Fitting a nanobody to a thioesterase domain protein

How do you grip a surface that is oily and charged at once? This site, on a thioesterase domain-containing protein from Ferriphaselus amnicola, offers strands that mix leucines with arginine and lysine, bordered by acidic loops. A binder has to cover the hydrocarbon while leaving each charge with a partner or with water.

The target sequence: MKFQGEIEYTITEHSSEHVLAEMPVRAGILNLDGVVNHGAILWFADACATLLAHGEDESTTAVEGFLTGISINADIVGNQRDGVLRALSKFIKNGSELNTVHTIITGTDEMLIADITTRYIVSK

The starting nanobody: QVQLQESGGGLVQAGGSLRLSCAASGNTFRIYILGWYRQAPGKEREFVAAIENDGDAVYADSVKGRFTISRDNAKNTVYLQMNSLKPEDTAVYYCASFSGSYWGQGTQVTVSS

Predicted structure:
Amino acid sequence: MKFQGEIEYTITEHSSEHVLAEMPVRAGILNLDGVVNHGAILWFADACATLLAHGEDESTTAVEGFLTGISINADIVGNQRDGVLRALSKFIKNGSELNTVHTIITGTDEMLIADITTRYIVSK
Amino acid sequence: QVQLQESGGGLVQAGGSLRLSCAASGNTFRIYILGWYRQAPGKEREFVAAIENDGDAVYADSVKGRFTISRDNAKNTVYLQMNSLKPEDTAVYYCASFSGSYWGQGTQVTVSS
């Protein structure tokens, strides 16, 4: 038996201090129970957080260093079968060596889906 | 079942200030994040600021340092204090919930040079 899936998301806002994004709920991210796979939720959050931690001025900051993800801590407290998930990522800590990003994911009618903290080491 | 009502828009000279209000009514339980968006004629709607129910706020780079979002949870009202206004800030300003499920009707802000 073969399983596969993919996420599709759009970055709607990217600034030095936050990222906003949306991910339509499509069949390719649903689990066997017909709700969003927790792995897809984590993938979406990490993608948004990585974009934020990499830096707004990618032509300048992207040349200077590398991000290594070291932890993801997630409370996944909601789910849905369709519609759109929306993410807000912002820094808890934006240091020269360690970035900590908080991502909140909401669904239809403001349902809280997930509260996720990711940490990255900046190295050269 | 949630209604958002903006107020406080108007005409102001460049360098001036305005304070927008967004009153939320209805079943406002579980609205965690409220924000402001704006749309100038012929342009896409853009993010301005958002505030979580605990008062933590985020801003678009174009308004950071000039605009302040705040929240009075007892009144279910969010405010946008806009200082040092520029002609580029001219737009219809919308209050919205983060999921996009609820939007206000918009309030016009016009900054003359």
């Amino acid at each position: 038996m073969k399983f596969q899936g993919e996420i599709e998301y759009t970055i709607t806002e990217h600034s030095s201090e936050h990222v906003l994004a949306e991910m339509p709920v499509r069949a390719g991210i649903l689990n066997l129970d017909g709700v969003v796979n927790h792995g897809a939720i984590l993938w979406f959050a990490d993608a948004c957080a990585t974009l934020l931690a990499h830096g707004e001025d990618e032509s300048t900051t992207a040349v200077e260093g590398f991000l290594t993800g070291i932890s993801i801590n997630a409370d996944i407290v909601g789910n849905q079968r369709d519609g759109v998930l929306r993410a807000l990522s912002k820094f808890i800590k934006n240091g020269s060596e360690l970035n900590t990003v908080h991502t909140i994911i909401t669904g239809t009618d403001e349902m809280l889906i997930a509260d996720i903290t990711t940490r990255y080491i900046v190295s050269k | 079942q949630v209604q958002l009502q903006e107020s406080g828009g108007g005409l102001v000279q460049a360098g001036g200030s305005l304070r927008l209000s967004c009153a939320a009514s209805g079943n406002t339980f579980r609205i965690y994040i409220l924000g402001w968006y704006r749309q100038a004629p012929g342009k896409e709607r853009e993010f301005v600021a958002a505030i979580e129910n605990d008062g933590d706020a985020v801003y678009a780079d174009s308004v950071k340092g000039r605009f302040t979002i705040s929240r009075d949870n007892a009144k279910n009202t969010v405010y946008l204090q806009m200082n040092s206004l520029k002609p580029e800030d001219t737009a219809v300003y919308y209050c919205a919930s983060f999921s996009g499920s609820y939007w206000g009707q918009g309030t016009q802000v016009t900054v003359s040079s």

Residues are numbered sequentially along each chain, with no antibody numbering scheme. Every structure and effect here is a computer prediction, and nothing has been measured at the bench. At each step, a script makes substitutions in the parent sequence, meaning the best design so far.

Step 1. With S97Y and Y102D, both in CDR3, the binder should hold the target far less avidly than the parent sequence. In the parent, S97 hydrogen-bonds to the target's E110, while Y102 bonds to D109 and leans on E110. The variant has no reliable placement. Crowding by tyrosine or repulsion between aspartate and the acidic loop could each be responsible.

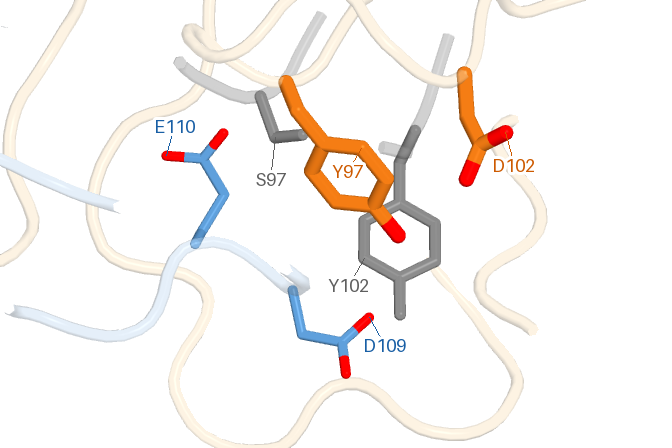
S97Y and Y102D beside D109 and E110, with old side chains in gray, new ones in orange and target residues in blue. Dashes in these pictures mark polar contacts in a single prediction; a bond that most other predictions lack is treated as absent in the text.

Step 2. The S97N variant is predicted to lose much of its affinity. Asparagine can donate hydrogen bonds too, yet no dependable complex emerges. The contact with the target's E110 probably needs something as small as serine, which would also fit the tyrosine result.

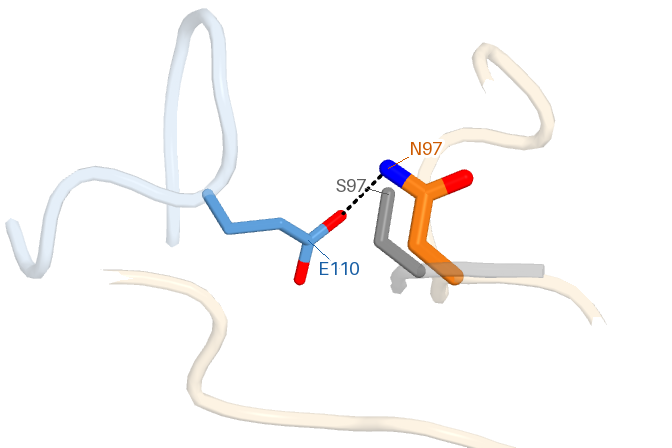
S97N next to the target's E110.

Step 3. For G100Q in CDR3, the forecast is a much tighter binder. Glycine only grazes the target's R86 and E110, whereas glutamine lies against R86 and hydrogen-bonds to it. Its amide suits arginine's donor groups, and the gain seems to outweigh lost packing between the binder's K64 and the target's E17. G100Q joins the parent sequence.

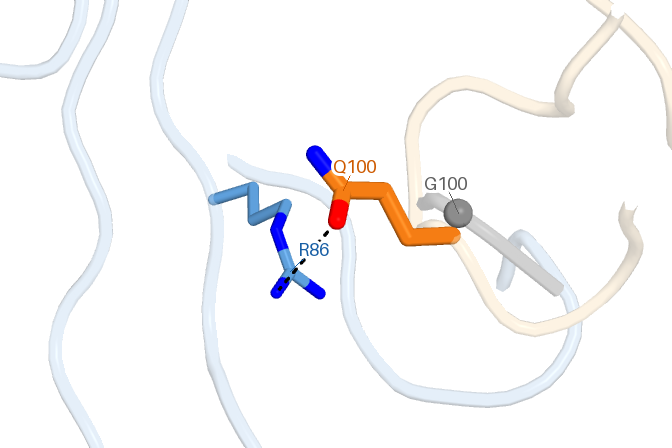
G100Q with the target's R86.

Step 4. Next come F98W and Q100P, which sharply hurt modelled binding. The parent's F98 nestles among the target's L20, R86, A87, L88 and T106, with a backbone hydrogen bond to E110. The variant finds no convincing pose. Tryptophan may be too large, while proline removes the amide that meets R86 and constrains the loop, so either could be at fault.

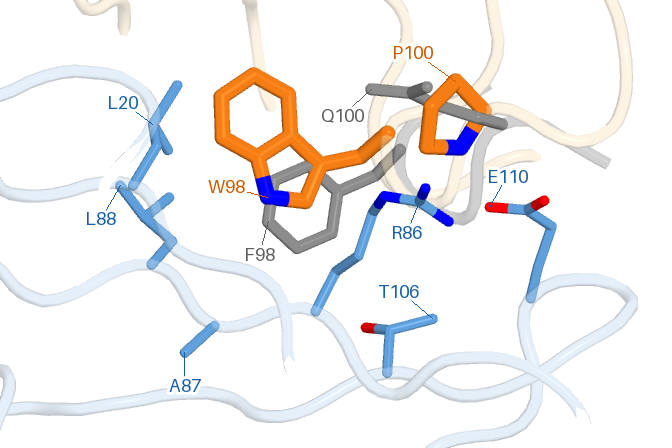
F98W and Q100P overlaid on the earlier pose, among target residues including L20, R86, L88 and E110.

Step 5. If Q100N is built in, the target is expected to find the binder a looser partner. Asparagine still rests against the target's R86 but loses the hydrogen bond. It is the same amide on a stalk one carbon shorter, so reach is the likely issue.

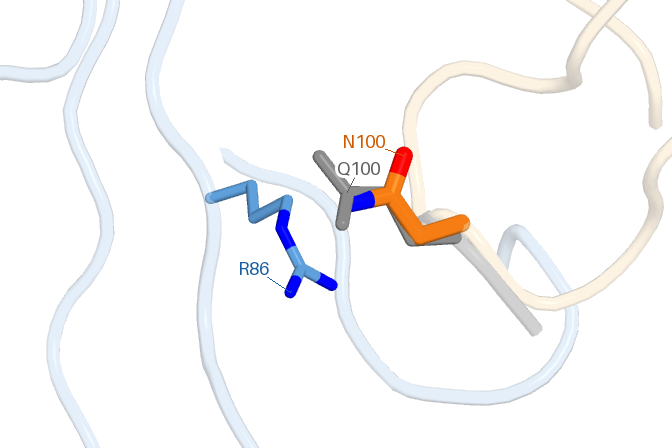
Q100N beside the target's R86.

Step 6. The binder with F98Y should bind far less avidly than the parent sequence. Just one added hydroxyl leaves the complex without a trustworthy pose. The phenylalanine's niche by the target's L20, A87 and L88 may have neither room nor a partner for it. A snug fit would be consistent with the tryptophan variant as well.

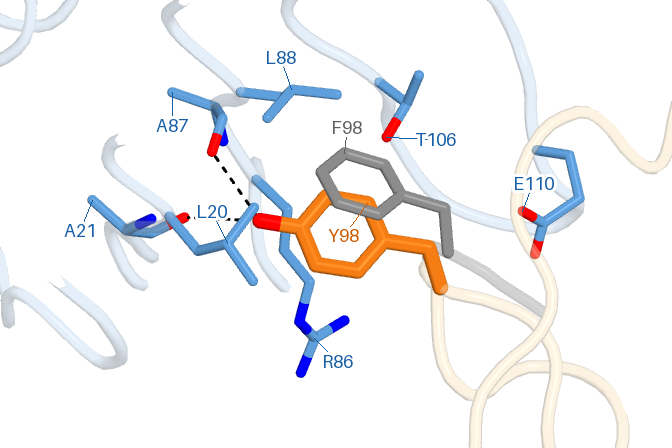
F98Y amid the target's L20, A21, R86, A87, L88, T106 and E110.

Step 7. The V58T variant, altered in CDR2, is computed to suffer a large drop in affinity. Valine packs against the target's H18 and K90, and with threonine the binder cannot be placed with confidence. The two have nearly the same shape, which points to the cost of putting a hydroxyl where a methyl was sheltered from water.

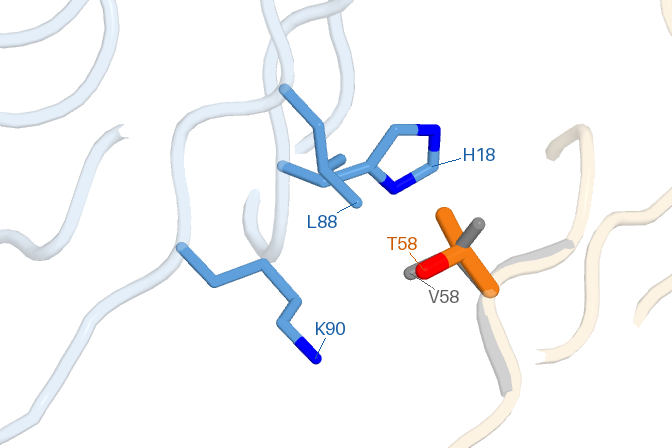
V58T superimposed on the earlier pose, with the target's H18, L88 and K90.

Step 8. Y59L in CDR2 with S99N in CDR3 gives a binder likely on par with the parent sequence. Either residue at 59 merely brushes the target's H18. N99 gives up serine's side-chain hydrogen bond to E110, keeps the backbone bonds to R86 and E110, and reaches the backbone of V84 and T106. The binder's Q100 and S101 also pick up bonds to E110. This looks like an even trade of polar contacts, and the parent stays.

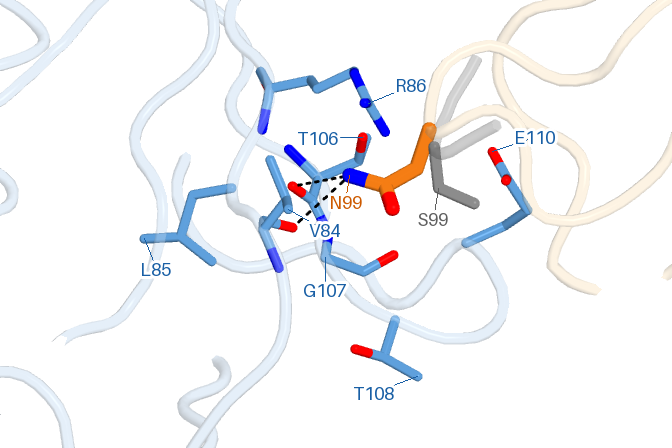
S99N with the target's V84, R86, T106, E110 and their neighbors.

Step 9. The pairing of Y59F and S99Y weakens predicted binding greatly. F59 has no lasting contact, and Y99 lies against the target's R86 and E110 but retains only the backbone bond to E110. The whole binder shifts, its framework F47 coming away from E13 and L20. A ring may be too bulky at 99, though the two substitutions are not separated.

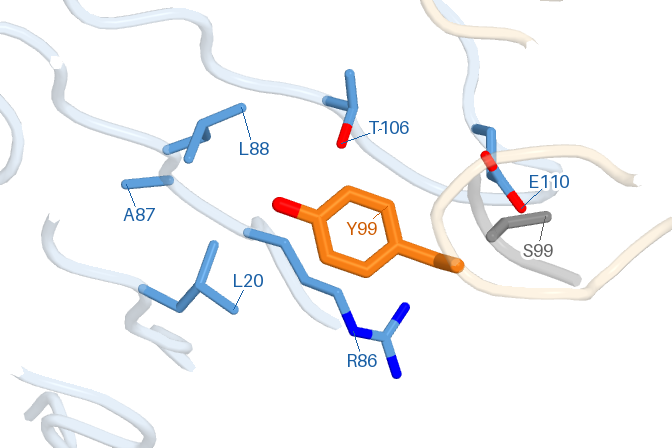
S99Y near the target's R86, L88 and E110, with the old binder laid onto the new pose.

Step 10. With Y32H in CDR1, the target should find an essentially unchanged partner. Neither tyrosine nor histidine touches it consistently in this background, so the swap has little to disturb. The parent sequence keeps Y32.

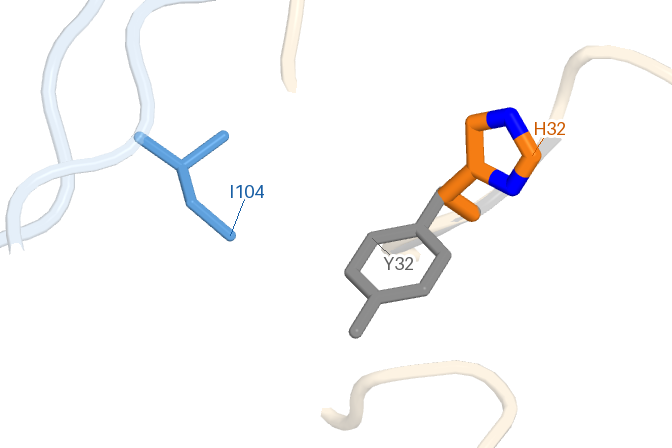
Y32H and the target's I104.

Step 11. A binder carrying R30Y in CDR1 and S99L should bind much less avidly than the parent sequence. No credible pose results. The parent's R30 forms a salt bridge with the target's D109, and the S99 hydroxyl bonds to E110. Tyrosine lacks the charge and leucine the donor, so both plausibly suit the acidic loop less well.

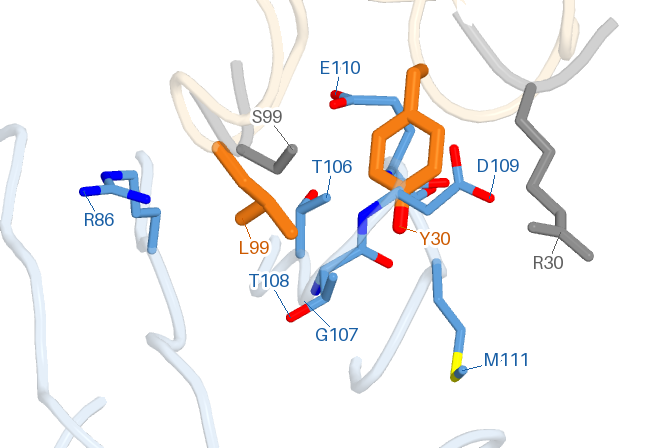
R30Y and S99L laid onto the earlier pose, by the target's R86 and the stretch from T106 to M111.

Step 12. The Y102S variant is expected to shed a great deal of affinity. The parent's tyrosine both packs against and hydrogen-bonds to the target's D109, and serine yields no settled complex. A hydroxyl alone is apparently insufficient without the ring's reach and surface, which aspartate also lacks.

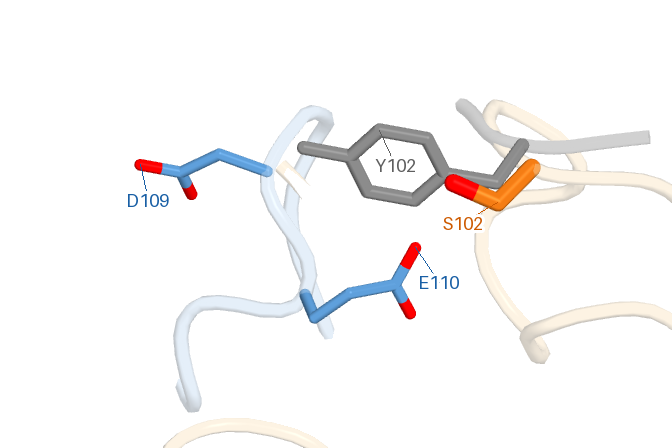
Y102S with the target's D109 and E110.

Step 13. For I33V in CDR1 with E52I in CDR2, the prediction is a tighter binder. Position 52 trades a salt bridge with the target's K90 for packing on L88, while V33 only skims L88, I104 and T106. The binder's Y32 now settles onto T106 and forms a backbone-to-backbone bond with E110, and R30 meets M111. CDR3 gives up some contacts, including Q100's packing on R86. Better coverage of the nonpolar strands may explain the gain, but neither substitution can claim it alone. Both enter the parent sequence.

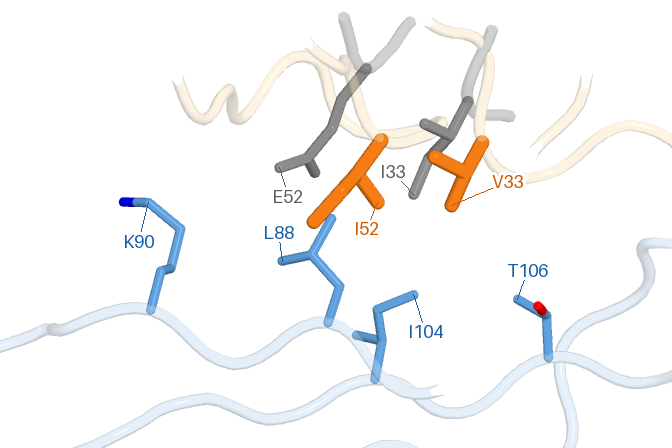
I33V and E52I facing the target's L88, K90, I104 and T106.

Step 14. Trying S101D in CDR3 hurts computed binding. Serine hardly meets the target, whereas aspartate bonds to the backbone of D109 and brings its negative charge close to E110. Some CDR3 contacts return, but the binder's Y32 loses its hold on T106 and E110. Repulsion probably costs more than the new bond earns.

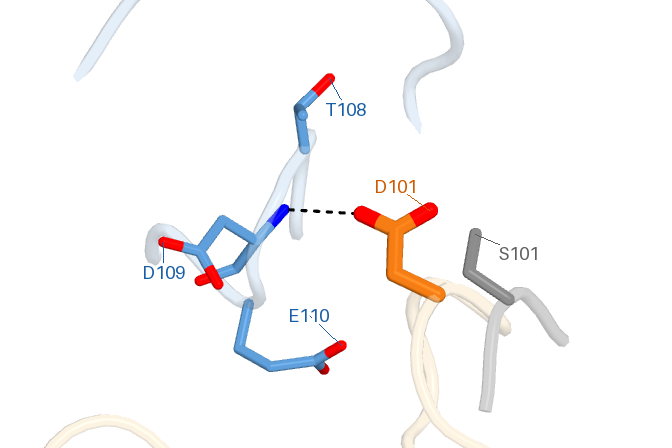
S101D by the target's T108, D109 and E110.

Step 15. Put D56F and Y59W into CDR2, and the target is predicted to find a far looser partner. F56 still touches the target's K90 but cannot form aspartate's salt bridge. W59 loses the backbone hydrogen bond that Y59 now makes to H18, and Y32 slips off T106, E110 and L112. Losing lysine's charged partner is a plausible cause, as is tryptophan's bulk.

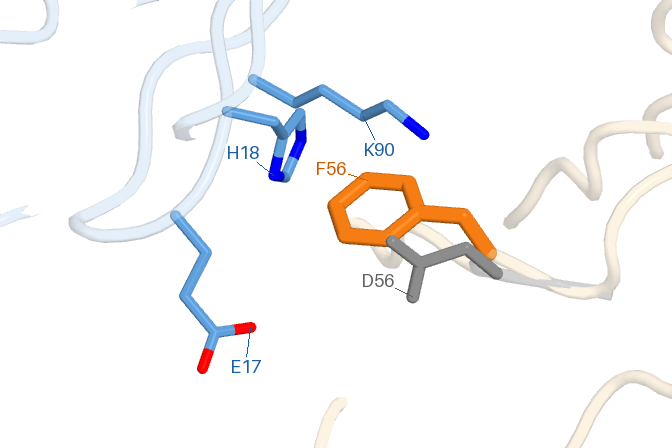
D56F near the target's E17, H18 and K90, with the old binder placed on the new pose.

Step 16. The binder with Y32V and V33I should bind about as avidly as the parent sequence. Y32 covers the target's I104, T106 and L112 and bonds to the E110 backbone, while V32 makes no stable contact. The longer I33, however, packs on L88 and I104, and CDR3 regains contacts with R86 and E110. Losses and gains appear to cancel, and the parent is retained.

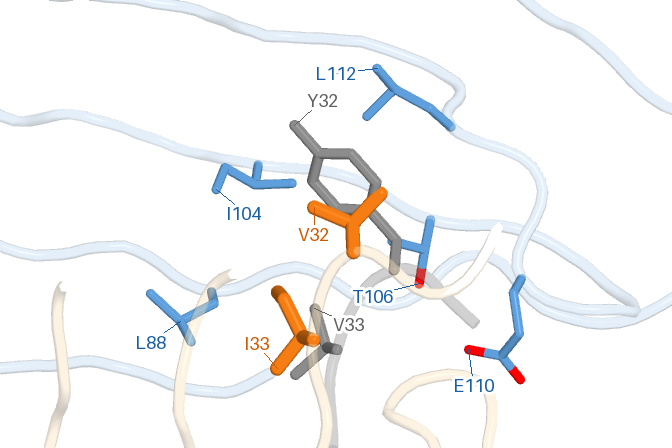
Y32V and V33I with the target's L88, I104, T106, E110 and L112.

Step 17. The variant with Y32V alone is predicted to lose affinity. Again the ring's contacts vanish and the same CDR3 contacts return, but the binder's Y59 also loses its bond to H18. Comparison with step 16 suggests that isoleucine at 33 makes up for the missing ring. Position 32 seems to matter now that it lies against the target, unlike in step 10.

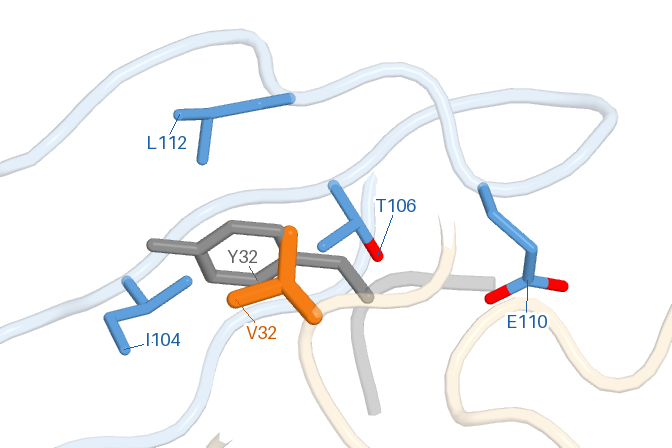
Y32V opposite the target's I104, T106, E110 and L112.

Step 18. I52M gives a binder that is likely looser than the parent sequence. Isoleucine sits against the target's L88, whereas methionine only glances off L88, K90 and I104, and the binder's Y32 loses its T106 and E110 contacts. A compact, branched side chain seems to fit here better than a long, flexible one.

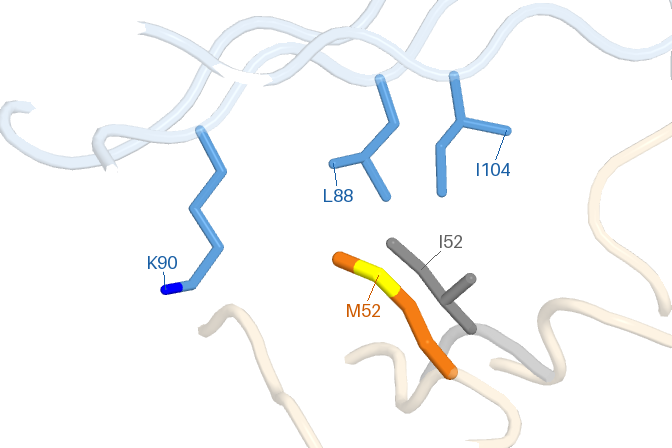
I52M with the target's L88, K90 and I104.

The best design overall comes from step 13 and carries I33V, E52I and G100Q. It is predicted to bind far better than the starting nanobody, with moderate confidence in the modelled interface.

Its sequence: QVQLQESGGGLVQAGGSLRLSCAASGNTFRIYVLGWYRQAPGKEREFVAAIINDGDAVYADSVKGRFTISRDNAKNTVYLQMNSLKPEDTAVYYCASFSQSYWGQGTQVTVSS

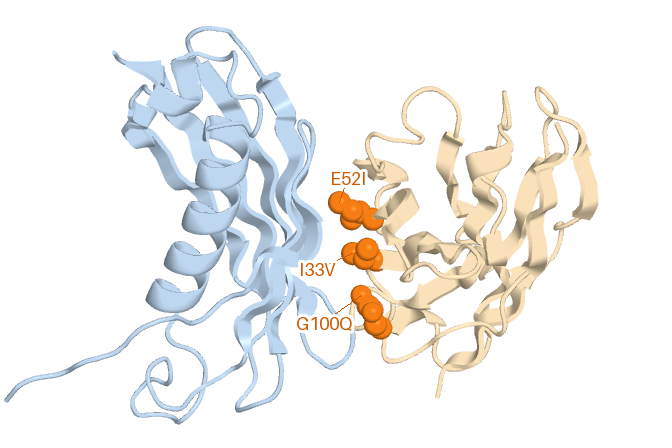
The whole final complex, with the target in pale blue, the binder in pale orange and side chains that differ from the start as orange spheres.

So what does this target want? On its strands, the predictions favor closely fitted nonpolar side chains: phenylalanine at binder position 98 over L20, A87 and L88, valine at 58 against H18, L88 and K90, and isoleucine at 52 on L88, introduced alongside V33. The target's I104 is best covered by tyrosine at 32 or, failing that, isoleucine at 33. The framework's F47 and K64 also touch the target but are never varied.

Around the charges, the predictions favor serine at 97 and a small polar residue at 99 near E110, tyrosine at 102 along the acidic loop, and keeping aspartate at 56 opposite K90, although 56 and 99 are only varied in pairs. Glutamine is preferred at 100, even though its R86 contact fades in the final model. They argue against added hydroxyls at 58 and 98, larger residues at 97, a flexible methionine at 52, and new negative charge beside the target's D109 and E110.